The target is a transketolase from Eubacteriales.

Target sequence: MKMLYMDTREDMPYRPTKPTTVEELKLCAARIRLQLLELCTKEVIHIGGDLSIADVMTVLWLYQMKYDPSNPKWEKRDRFVLSKGHASAVTSFAQAMRGCFPAEAVIRDYAKDGKSFSMHSCALNNRFVEASTGSLGHGFPIACGMAAGLRLKKNDTSRVYVLMGDGEQAEGSVWEAAMNAAHYKLGNLAAIIDCNGFEADGRIDELTAINDLGDKYRAFGWNVCEFDGNDIGEIKYRFDRLPPPRSEKPTALICRTVKGKGVPFMENEPKWHAGKITPEQFKECEDLLLREWRKP

Starting minibinder sequence: MKDEELKREVAEEVIKLAKEAGVDVEEVRVDLVRNDDGRRFFRVFLKLRPKRGGRSVSLSTQLAMLYGMLQELLVDLI

Computed backbone of the complex, before any changes:
């Protein structure tokens, strides 16, 4: 039997049923990690940050979001805003596995001029991107506005998800938007916060940004969940229990993650914030990630 | 549907949404723009009325939130 994932083109002719179990989602997350690593043999990517959020993005795109890849403008769809600038590749592979486009297209076209898979999200060149958020730093206020827009058009079933990094939490615009979202009772808004950077740089700003993050969002009138963002069981549990979109409080999902998660030589290694791997390193990673599925 | 009528409808909706977002506008102008792959989008220019007194939310944050509202409400007009 061939290795289960070795050719990304094999993923496109086969349309798997929606994963609904933790075990199925773990397999999907492992495949997304392998796709990230394959891309990483060809391009410099923000591999540490892509890997840290891979489990959350897997569950979000394959299980949680109401989404129809054949109709990306479906009125009832959930919306996703990428504000975390270093998660474009993992987002693209999650969308590919959902069926938006072939994973091969991502590997071929990533970070190429005039192509659909920019290092930063761009709505002008990719119809599966809701808003251009690249280096502008305003993804979260934009997502708040989208949530309000859904309410104004009487859509009470769709959610807006926004992915943010921990560094963004130091920006004043985040807290202005958080105050407004709570004031307008935007219970259809879920903020996903990837907290992966504190331990790597020995961070001393835990008193001002991360250590108090849950308390800050609670004080701003938000629901708060803090959990292990690399535990698919925890992730699924939290998504299953999100308040209904018609509820009156937005939700902050504070995800503790490991930069480089799933690749032992990258975990807790600052030099792997961004980079490129050799084909030999890829093969090593492949063997490690697939070993648990090969039972004697 | 005529482009000038569409621009007028969008301008009226932008004025309404700006009021709801707390952005006090004096004038709105709307252009219809095509990107390289033929998709259309609106470019909106706002002339803002000076606000007396303090803001609870910075203008840049208010404009980003308005942009998000417009993404949801105007995309179906094209």
């Amino acid at each position: 039997m061939k290795m289960l994932y070795m050719d990304t083109r094999e993923d496109m002719p086969y349309r798997p049923t929606k994963p609904t179990t933790v075990e199925e989602l773990k397999l999907c997350a492992a495949r997304i990690r392998l796709q990230l690593l394959e891309l990483c043999t060809k391009e410099v990517i923000h591999i540490g940050g892509d890997l840290s959020i891979a489990d959350v993005m897997t569950v979000l795109w394959l299980y949680q979001m109401k989404y129809d890849p054949s109709n990306p403008k479906w009125e009832k769809r959930d919306r996703f805003v990428l504000s975390k600038g270093h998660a474009s590749a993992v987002t693209s592979f999650a969308q590919a596995m959902r069926g938006c486009f072939p994973a091969e297209a991502v590997i071929r076209d990533y970070a190429k001029d005039g192509k659909s898979f920019s290092m930063h999200s761009c709505a002008l060149n990719n119809r599966f991107v809701e808003a251009s958020t690249g280096s502008l730093g305003h993804g979260f206020p934009i997502a708040c506005g989208m949530a309000a827009g859904l309410r104004l058009k009487k859509n009470d079933t769709s959610r807006v998800y926004v992915l943010m990094g921990d560094g963004e939490q130091a920006e004043g615009s985040v807290w202005e938007a958080a105050m407004n979202a709570a004031h307008y009772k935007l219970g259809n808004l879920a903020a996903i916060i990837d907290c992966n950077g504190f331990e790597a740089d020995g961070r001393i700003d835990e008193l001002t940004a991360i250590n108090d993050l849950g308390d800050k969002y609670r004080a701003f009138g938000w629901n708060v969940c803090e959990f292990d963002g690399n535990d698919i069981g925890e992730i699924k549990y939290r998504f299953d229990r999100l308040p209904p979109p018609r509820s009156e409080k937005p939700t902050a999902l504070i995800c503790r993650t490991v930069k480089g998660k799933g690749v032992p030589f990258m975990e807790n290694e600052p030099k792997w914030h961004a980079g490129k791997i050799t084909p030999e390193q890829f093969k090593e990673c492949e063997d490690l990630l697939l070993r648990e599925w090969r039972k004697p | 549907m005529k482009d000038e009528e569409l621009k007028r409808e969008v301008a009226e909706e932008v004025i309404k949404l700006a009021k709801e977002a707390g952005v006090d506008v004096e004038e709105v102008r709307v252009d219809l723009v095509r990107n390289d792959d033929g998709r259309r989008f609106f470019r909106v220019f706002l002339k803002l009325r000076p606000k007396r007194g303090g803001r609870s939310v910075s203008l840049s944050t208010q404009l980003a939130m308005l942009y998000g509202m417009l993404q949801e409400l105007l995309v179906d007009l094209i």

Nothing here rests on a binding measurement; every structure and every effect is a prediction.

The first mutant is p.Glu20Ile + p.Arg39Phe + p.Ala64Ile. In the starting binder, Glu20 in helix 1 rests on the target's Leu152, Arg39 in strand 2 on its Arg127, and Ala64 in helix 2 on its Pro141. Predicted affinity decreases sharply. The model no longer places the binder with confidence, so there are no new contacts to read and no way to single out one swap.

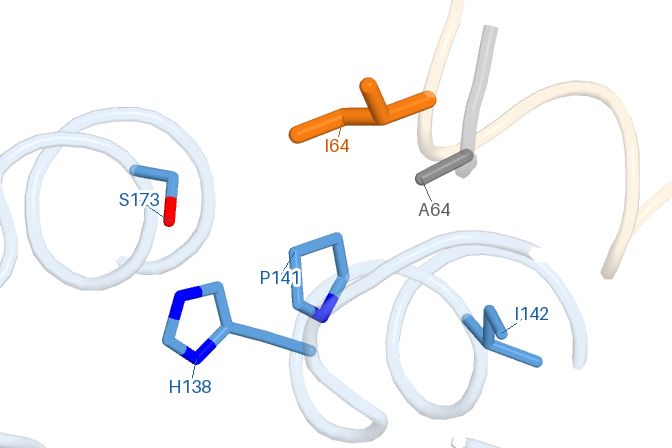
The p.Ala64Ile swap beside target His138, Pro141 and Ile142, with the old side chain in gray, the new one in orange and target residues in blue. Here and below, any dashes link polar atoms that lie close in one sampled model; the discussion ignores those that don't recur across predictions.

Again from the starting design comes p.Phe41Leu + p.Ala64Leu + p.Val75Ala. Phe41 in strand 2 lies against target Leu124, Ala64 meets Pro141, and Val75, late in helix 2, only grazes target Lys73. Predicted binding is essentially unchanged. Leu41 keeps the Leu124 contact, Ala75 makes no lasting one, and Leu64 spreads across the target's His138, Pro141 and Ile142. There appears to be room for a larger side chain at 64, though this mutant is not kept.

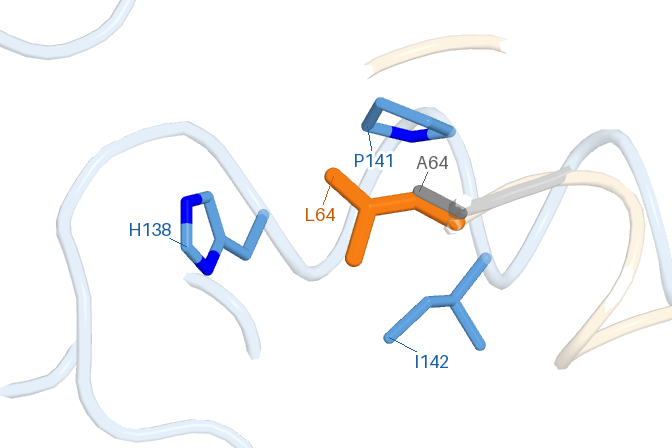
The p.Ala64Leu swap with target His138, Pro141 and Ile142.

In p.Asn35Phe + p.Ala64Val, a strand 1 asparagine that brushes target Leu124 changes along with the alanine on Pro141. This is a far poorer predicted binder, with no reliable placement on the target. Valine and isoleucine both branch at the beta carbon, which is awkward in a helix and puts bulk near the backbone. That could distinguish them from leucine at 64, but neither is tested alone.

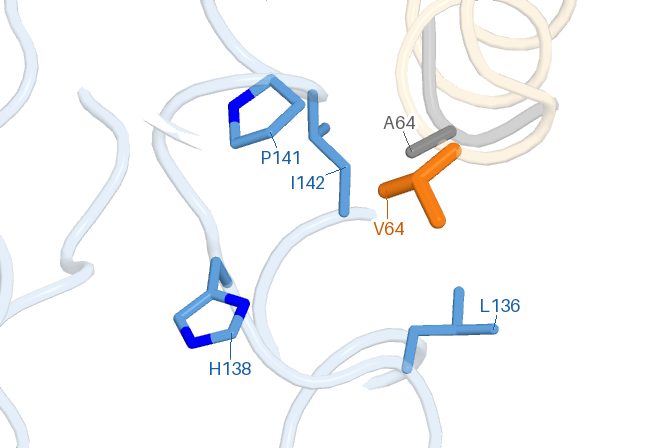
The p.Ala64Val swap near target Leu136, His138, Pro141 and Ile142.

Next is p.Glu20Val + p.Thr61Gln. Glu20 leans on target Leu152, while Thr61 in helix 2 sits against target Pro141, Glu176 and Ala177 and hydrogen-bonds to Glu176. Predicted affinity increases, and the pair is carried forward as the running best. Gln61 keeps that packing and reaches the backbone of target Ser173 with a hydrogen bond. Val20 makes a backbone hydrogen bond to target Tyr184, and the binder's Met65 moves from Pro141 and Asn180 onto that same tyrosine. Glutamine's longer polar arm plausibly suits this spot, but either swap could be responsible.

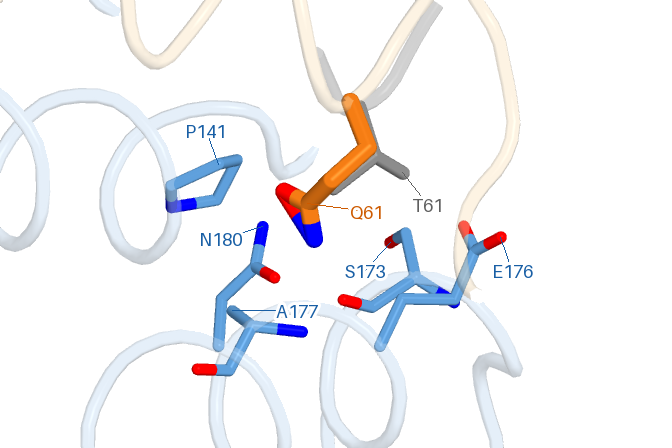
The p.Thr61Gln swap among target Pro141, Ser173, Glu176 and Ala177.

The single swap p.Gly68Ile falls in helix 2, where the glycine lightly touches target Ile142, Gly145 and Met146. It is predicted to be very harmful, and no dependable complex emerges. Glycine's sparse contacts probably reflect a lack of space: the binder's helix passes close to a target helix here, and an isoleucine would push them apart.

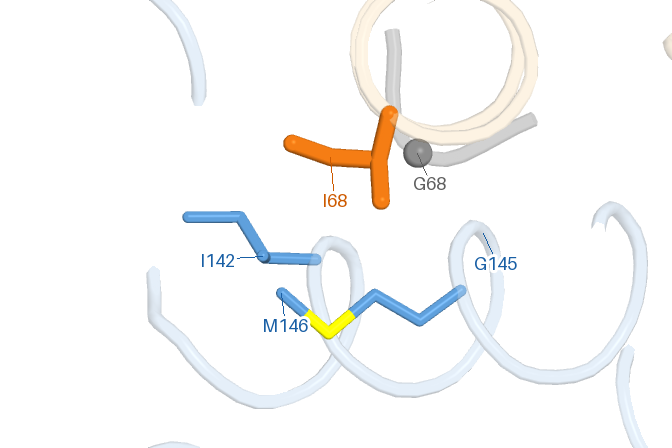
The p.Gly68Ile swap facing target Ile142, Gly145 and Met146.

With p.Ser58Thr + p.Met65Leu, the changes fall on a loop serine that hydrogen-bonds to target Glu176 through both backbone and side chain, and on the helix 2 methionine lying over target Gly145 and Tyr184. Predicted binding is reduced. Yet Thr58 keeps both bonds and adds packing on Glu176, Leu65 keeps its neighbors and adds target Cys144, and the binder's Gln61 bonds to the backbone of target Ala177. The contacts do not explain the loss.

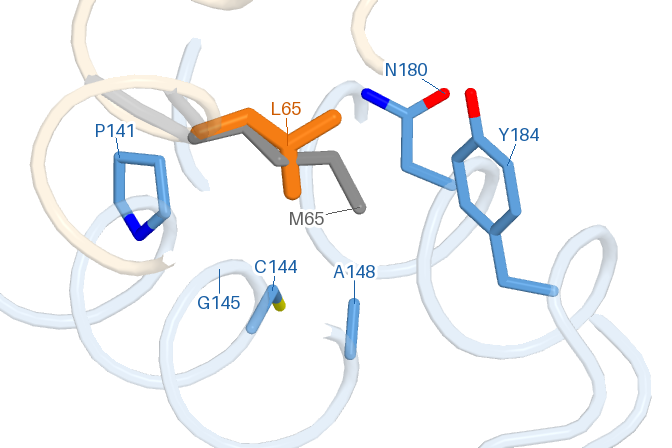
The p.Met65Leu swap with target Cys144, Gly145 and Tyr184.

The mutant p.Ser56Arg + p.Ala64Leu + p.Leu73Val alters a loop serine that skims target Met179, the alanine on Pro141, and a helix 2 leucine resting on target Leu152 and Lys153. The predicted effect is positive, and all three swaps enter the running best. Arg56 lies along the target's Met179 and His183 and hydrogen-bonds to its Asn180. Leu64 again covers His138, Pro141 and Ile142, and Val73 settles on Gly149 and Lys153. The binder's Val57 also gains Asn180, while Phe41 loses Leu124. Broader coverage of the target's helices is a reasonable explanation, although Leu64 brought no net gain in its earlier combination and cannot simply be given the credit.

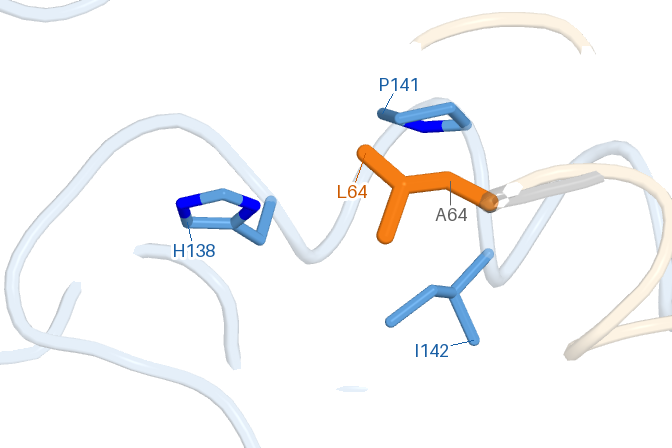
The p.Ala64Leu swap against target His138, Pro141 and Ile142.

Then comes p.Val75Glu, at a helix 2 position where valine now has no persistent contact with the target. It is predicted to be helpful and joins the running best. Glu75 packs against target Lys73 and forms salt bridges with Lys73, Arg77 and Arg79. An acid facing this basic cluster seems to outweigh both the nearby like charge of target Glu130 and the loss of the salt bridge from binder Asp76 to target Lys153.

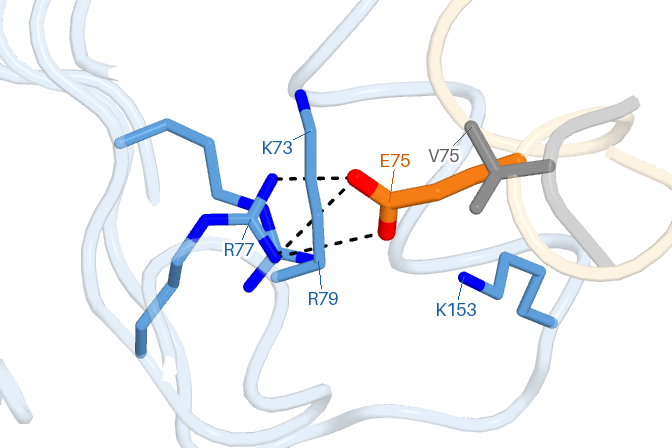
The p.Val75Glu swap with target Lys73, Arg77 and Arg79.

In p.Lys16Arg + p.Glu72Met, the helix 1 lysine has no regular partner on the target. Glu72, in helix 2, makes salt bridges to target Arg79 and Lys153, packs against Gly149, Leu150 and Lys153, and has a backbone hydrogen bond to Lys153. Predicted binding stays about level, so the running best stands. Arg16 is as uninvolved as the lysine. Met72 gives up the salt bridges but keeps the backbone bond and lies against Arg79, Met146, Gly149 and Leu150, while the binder's Glu75 switches a salt bridge from Lys73 to Lys153. Nonpolar packing and this rearrangement may make up for the missing charge.

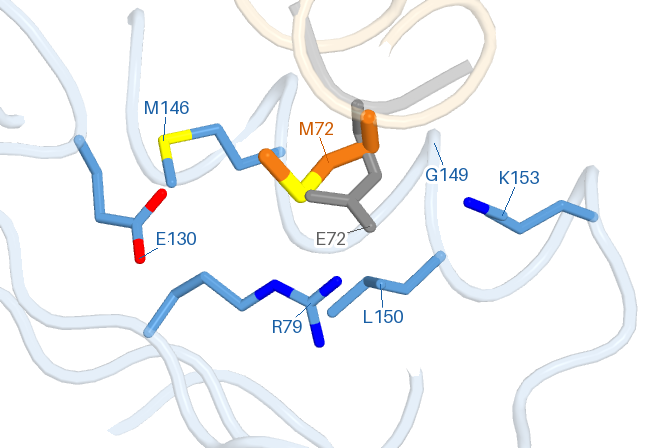
The p.Glu72Met swap amid target Arg79, Met146, Gly149, Leu150 and Lys153.

The pair p.Asp24Glu + p.Met65Trp changes a loop aspartate with no stable target contact and the methionine over Gly145 and Tyr184. It is predicted to be harmless, but offers no advantage and is not retained. Glu24 finds no partner either. Trp65 covers a much wider patch of the target, adding Pro141, Cys144, Ala148, Asn180, Ala181 and Leu186, but the bond from binder Val20 to Tyr184 disappears, perhaps cancelling the benefit.

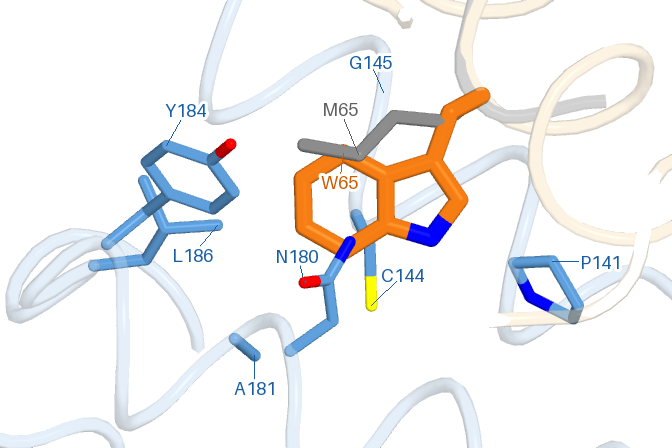
The p.Met65Trp swap with target Pro141, Cys144, Gly145, Asn180 and Tyr184.

For p.Ala21Glu + p.Gly22Ser + p.Met69Ala, the first two residues, where helix 1 gives way to a loop, only just reach target Tyr184. Met69 in helix 2 lies on target Gly145 and Ala148, with a backbone-to-backbone hydrogen bond to Gly145. The result is a poorer predicted binder. Ala69 keeps its hold on Gly145 but cannot reach Ala148, Glu21 makes only glancing contacts, and Ser22 makes none that last. The binder also loses Val20's bond to Tyr184 and Val73's contact with Lys153. Removing methionine's cover from small target residues is a plausible cost, though the other swaps may share the blame.

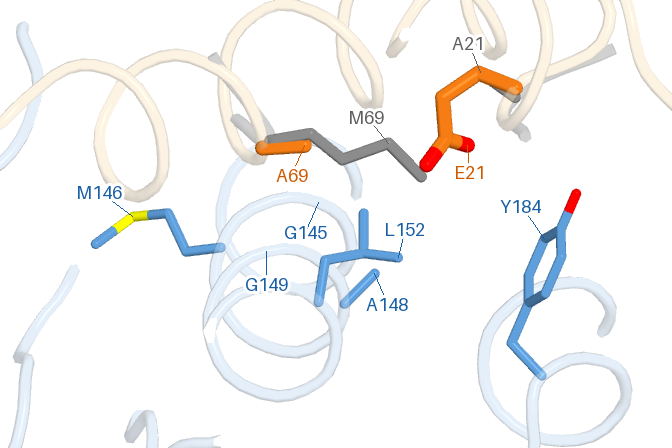
The p.Met69Ala and p.Ala21Glu swaps near target Gly145, Ala148 and Tyr184.

The swap p.Glu72Asp shortens the acid that bridges target Arg79 and Lys153 and lies across Gly149 and Leu150. Predicted affinity decreases. Asp72 pairs with Arg77 and Arg79 and keeps the backbone bond to Lys153, but loses the packing and the Lys153 salt bridge. The binder's Glu75 loses Arg79, while Asp76 regains Lys153. Since uncharged methionine is tolerated here and aspartate is not, reach and packing appear to matter more than charge alone.

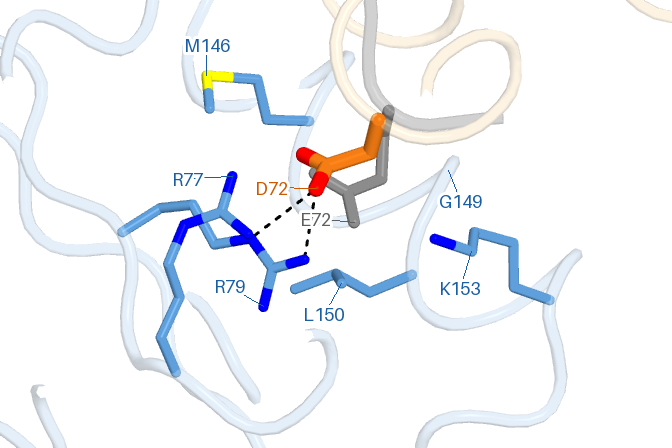
The p.Glu72Asp swap with target Arg77, Arg79, Gly149, Leu150 and Lys153.

Combining p.Met65Trp + p.Glu72Met replaces both the methionine on target Gly145 and Tyr184 and the glutamate between target Arg79 and Lys153. Predicted affinity hardly moves, and the running best stays. Trp65 takes up its broad patch and Met72 settles against Met146 and Leu150. The binder's Glu75 and Asp76 both pair with Lys153, but Val20 lets go of Tyr184 and Glu75 of Lys73. These look like exchanges of roughly equal worth.

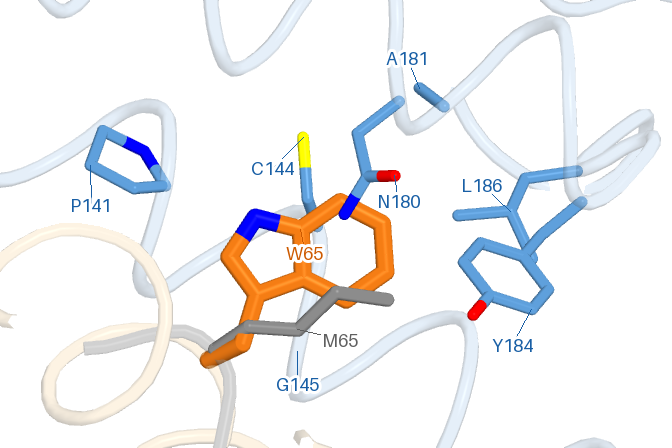
The p.Met65Trp swap beside target Cys144, Gly145, Ala181, Tyr184 and Leu186.

The swap p.Gly68Ile returns, now on the current running best, at the glycine that skirts target Ile142, Gly145 and Met146. The predicted effect is strongly negative, and again the binder cannot be placed with any certainty. Seeing this in two backgrounds strengthens the inference that the helices leave no room for a bulky branched residue here.

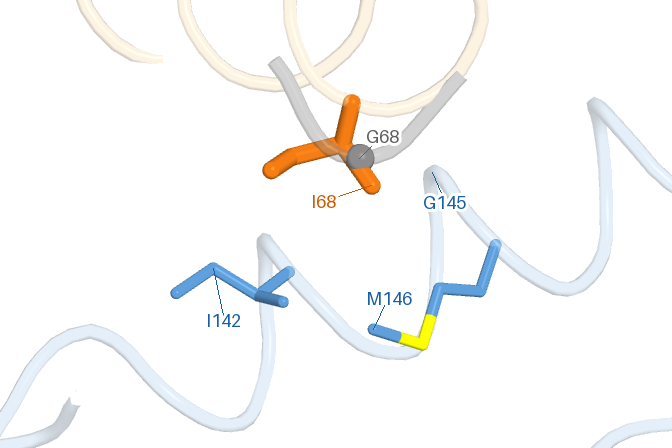
The p.Gly68Ile swap opposite target Ile142, Gly145 and Met146.

The mutant p.Met69Ser + p.Glu72Ser + p.Glu75Lys runs along helix 2, replacing the methionine on target Gly145 and Ala148, the glutamate bridging Arg79 and Lys153, and the glutamate held by Lys73, Arg77 and Arg79. Predicted binding is greatly reduced. Ser69 hydrogen-bonds to the backbone of Gly145 but loses Ala148, and Ser72 bonds to the backbone of Met146 and touches Met146 and Leu150. Lys75 turns to the target's Glu130 and the backbone of Val129. These new polar contacts probably cannot repay the loss of both acids and the arrival of a positive charge beside a basic cluster, although the swaps cannot be ranked individually.

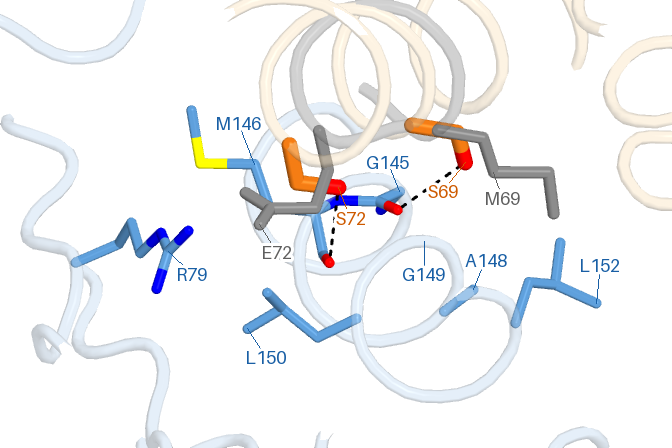
The p.Glu72Ser and p.Met69Ser swaps with target Arg79, Gly145, Met146, Ala148 and Leu150.

In p.Arg39Glu + p.Val57Leu + p.Leu64Val, Arg39 starts out hydrogen-bonded to the backbone of target Leu124, the loop residue Val57 sits on target Glu176 and Asn180, and Leu64 lies on Pro141 and Ile142. The combination is predicted to be severely harmful. Glu39 comes away from the target, and Leu57 makes only faint contact despite its greater size. Val64 still touches both of leucine's neighbors, so the visible losses lie mainly with the other swaps. Even so, every mutant with a beta-branched residue at 64 fares badly in the predictions.

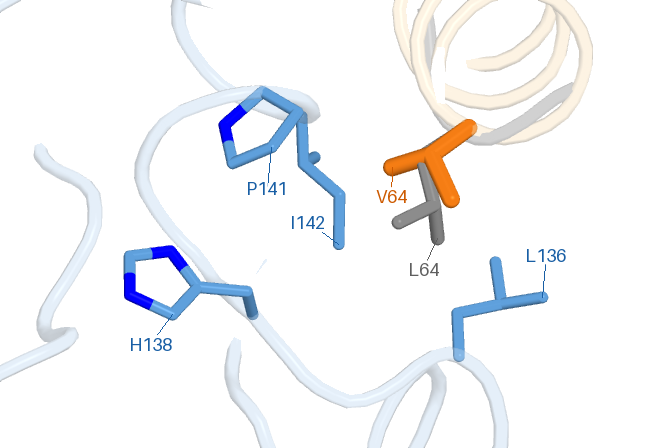
The p.Leu64Val swap near target Leu136, His138, Pro141 and Ile142.

Taken alone, p.Met65Trp replaces just the methionine over target Gly145 and Tyr184. Predicted binding is about the same, and the swap is not adopted. The indole again stretches from Pro141 to Leu186, and the binder's Gln61 and Glu72 pick up contacts, but Val20 loses its bond to Tyr184 and Val73 lifts off Gly149 and Lys153. Tryptophan seems to fit at the expense of contacts elsewhere.

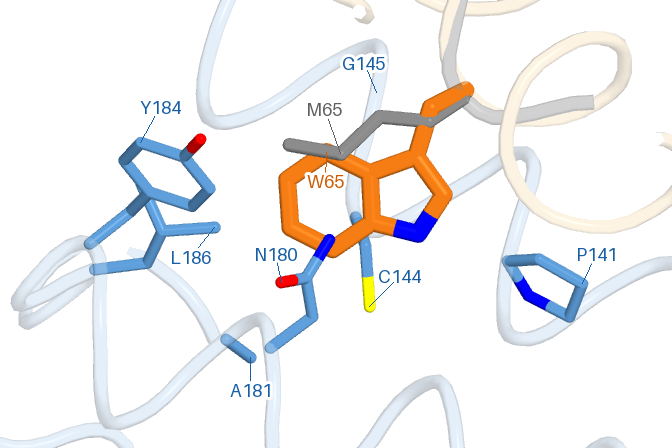
The p.Met65Trp swap with target Pro141, Gly145, Asn180, Tyr184 and Leu186.

The best design overall therefore carries p.Glu20Val + p.Ser56Arg + p.Thr61Gln + p.Ala64Leu + p.Leu73Val + p.Val75Glu. It is a far better predicted binder than the starting design, and its interface is modelled with confidence.

Final sequence: MKDEELKREVAEEVIKLAKVAGVDVEEVRVDLVRNDDGRRFFRVFLKLRPKRGGRRVSLSQQLLMLYGMLQEVLEDLI

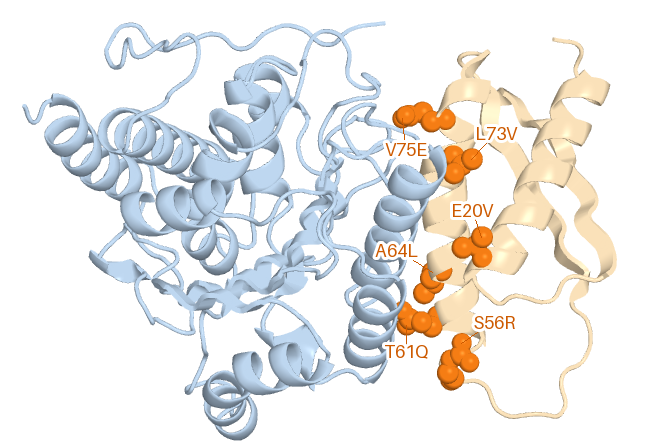
The whole final complex, with the target in pale blue, the binder in pale orange and the side chains that differ from the start as orange spheres.

For this target, the predictions favor a binder helix laid closely along the target's stretch from Pro141 to Lys153, with nonpolar residues in the middle and polar ones at either end. In the middle, they favor leucine at binder position 64 over Pro141 and Ile142, glycine at 68, and methionine at 65 and 69 over Gly145, Ala148 and Tyr184. Tryptophan at 65 is accepted without gain. At one end, the binder's Val57, Ser58 and Gln61 gather around target Glu176, and the swaps to Arg56, Gln61, Val20 and Val73 all arrive in favorable combinations, with their separate contributions unresolved. At the other end, position 72 needs a long side chain, glutamate or methionine, and glutamate at 75, facing target Lys73, Arg77 and Arg79, is the only predicted gain traced to a single swap.

The predictions most clearly disfavor isoleucine at 68 and aspartate at 72. Less certainly, because these come with other swaps, they also argue against beta-branched residues at 64, short side chains at 69, lysine at 75 and the loss of arginine at 39.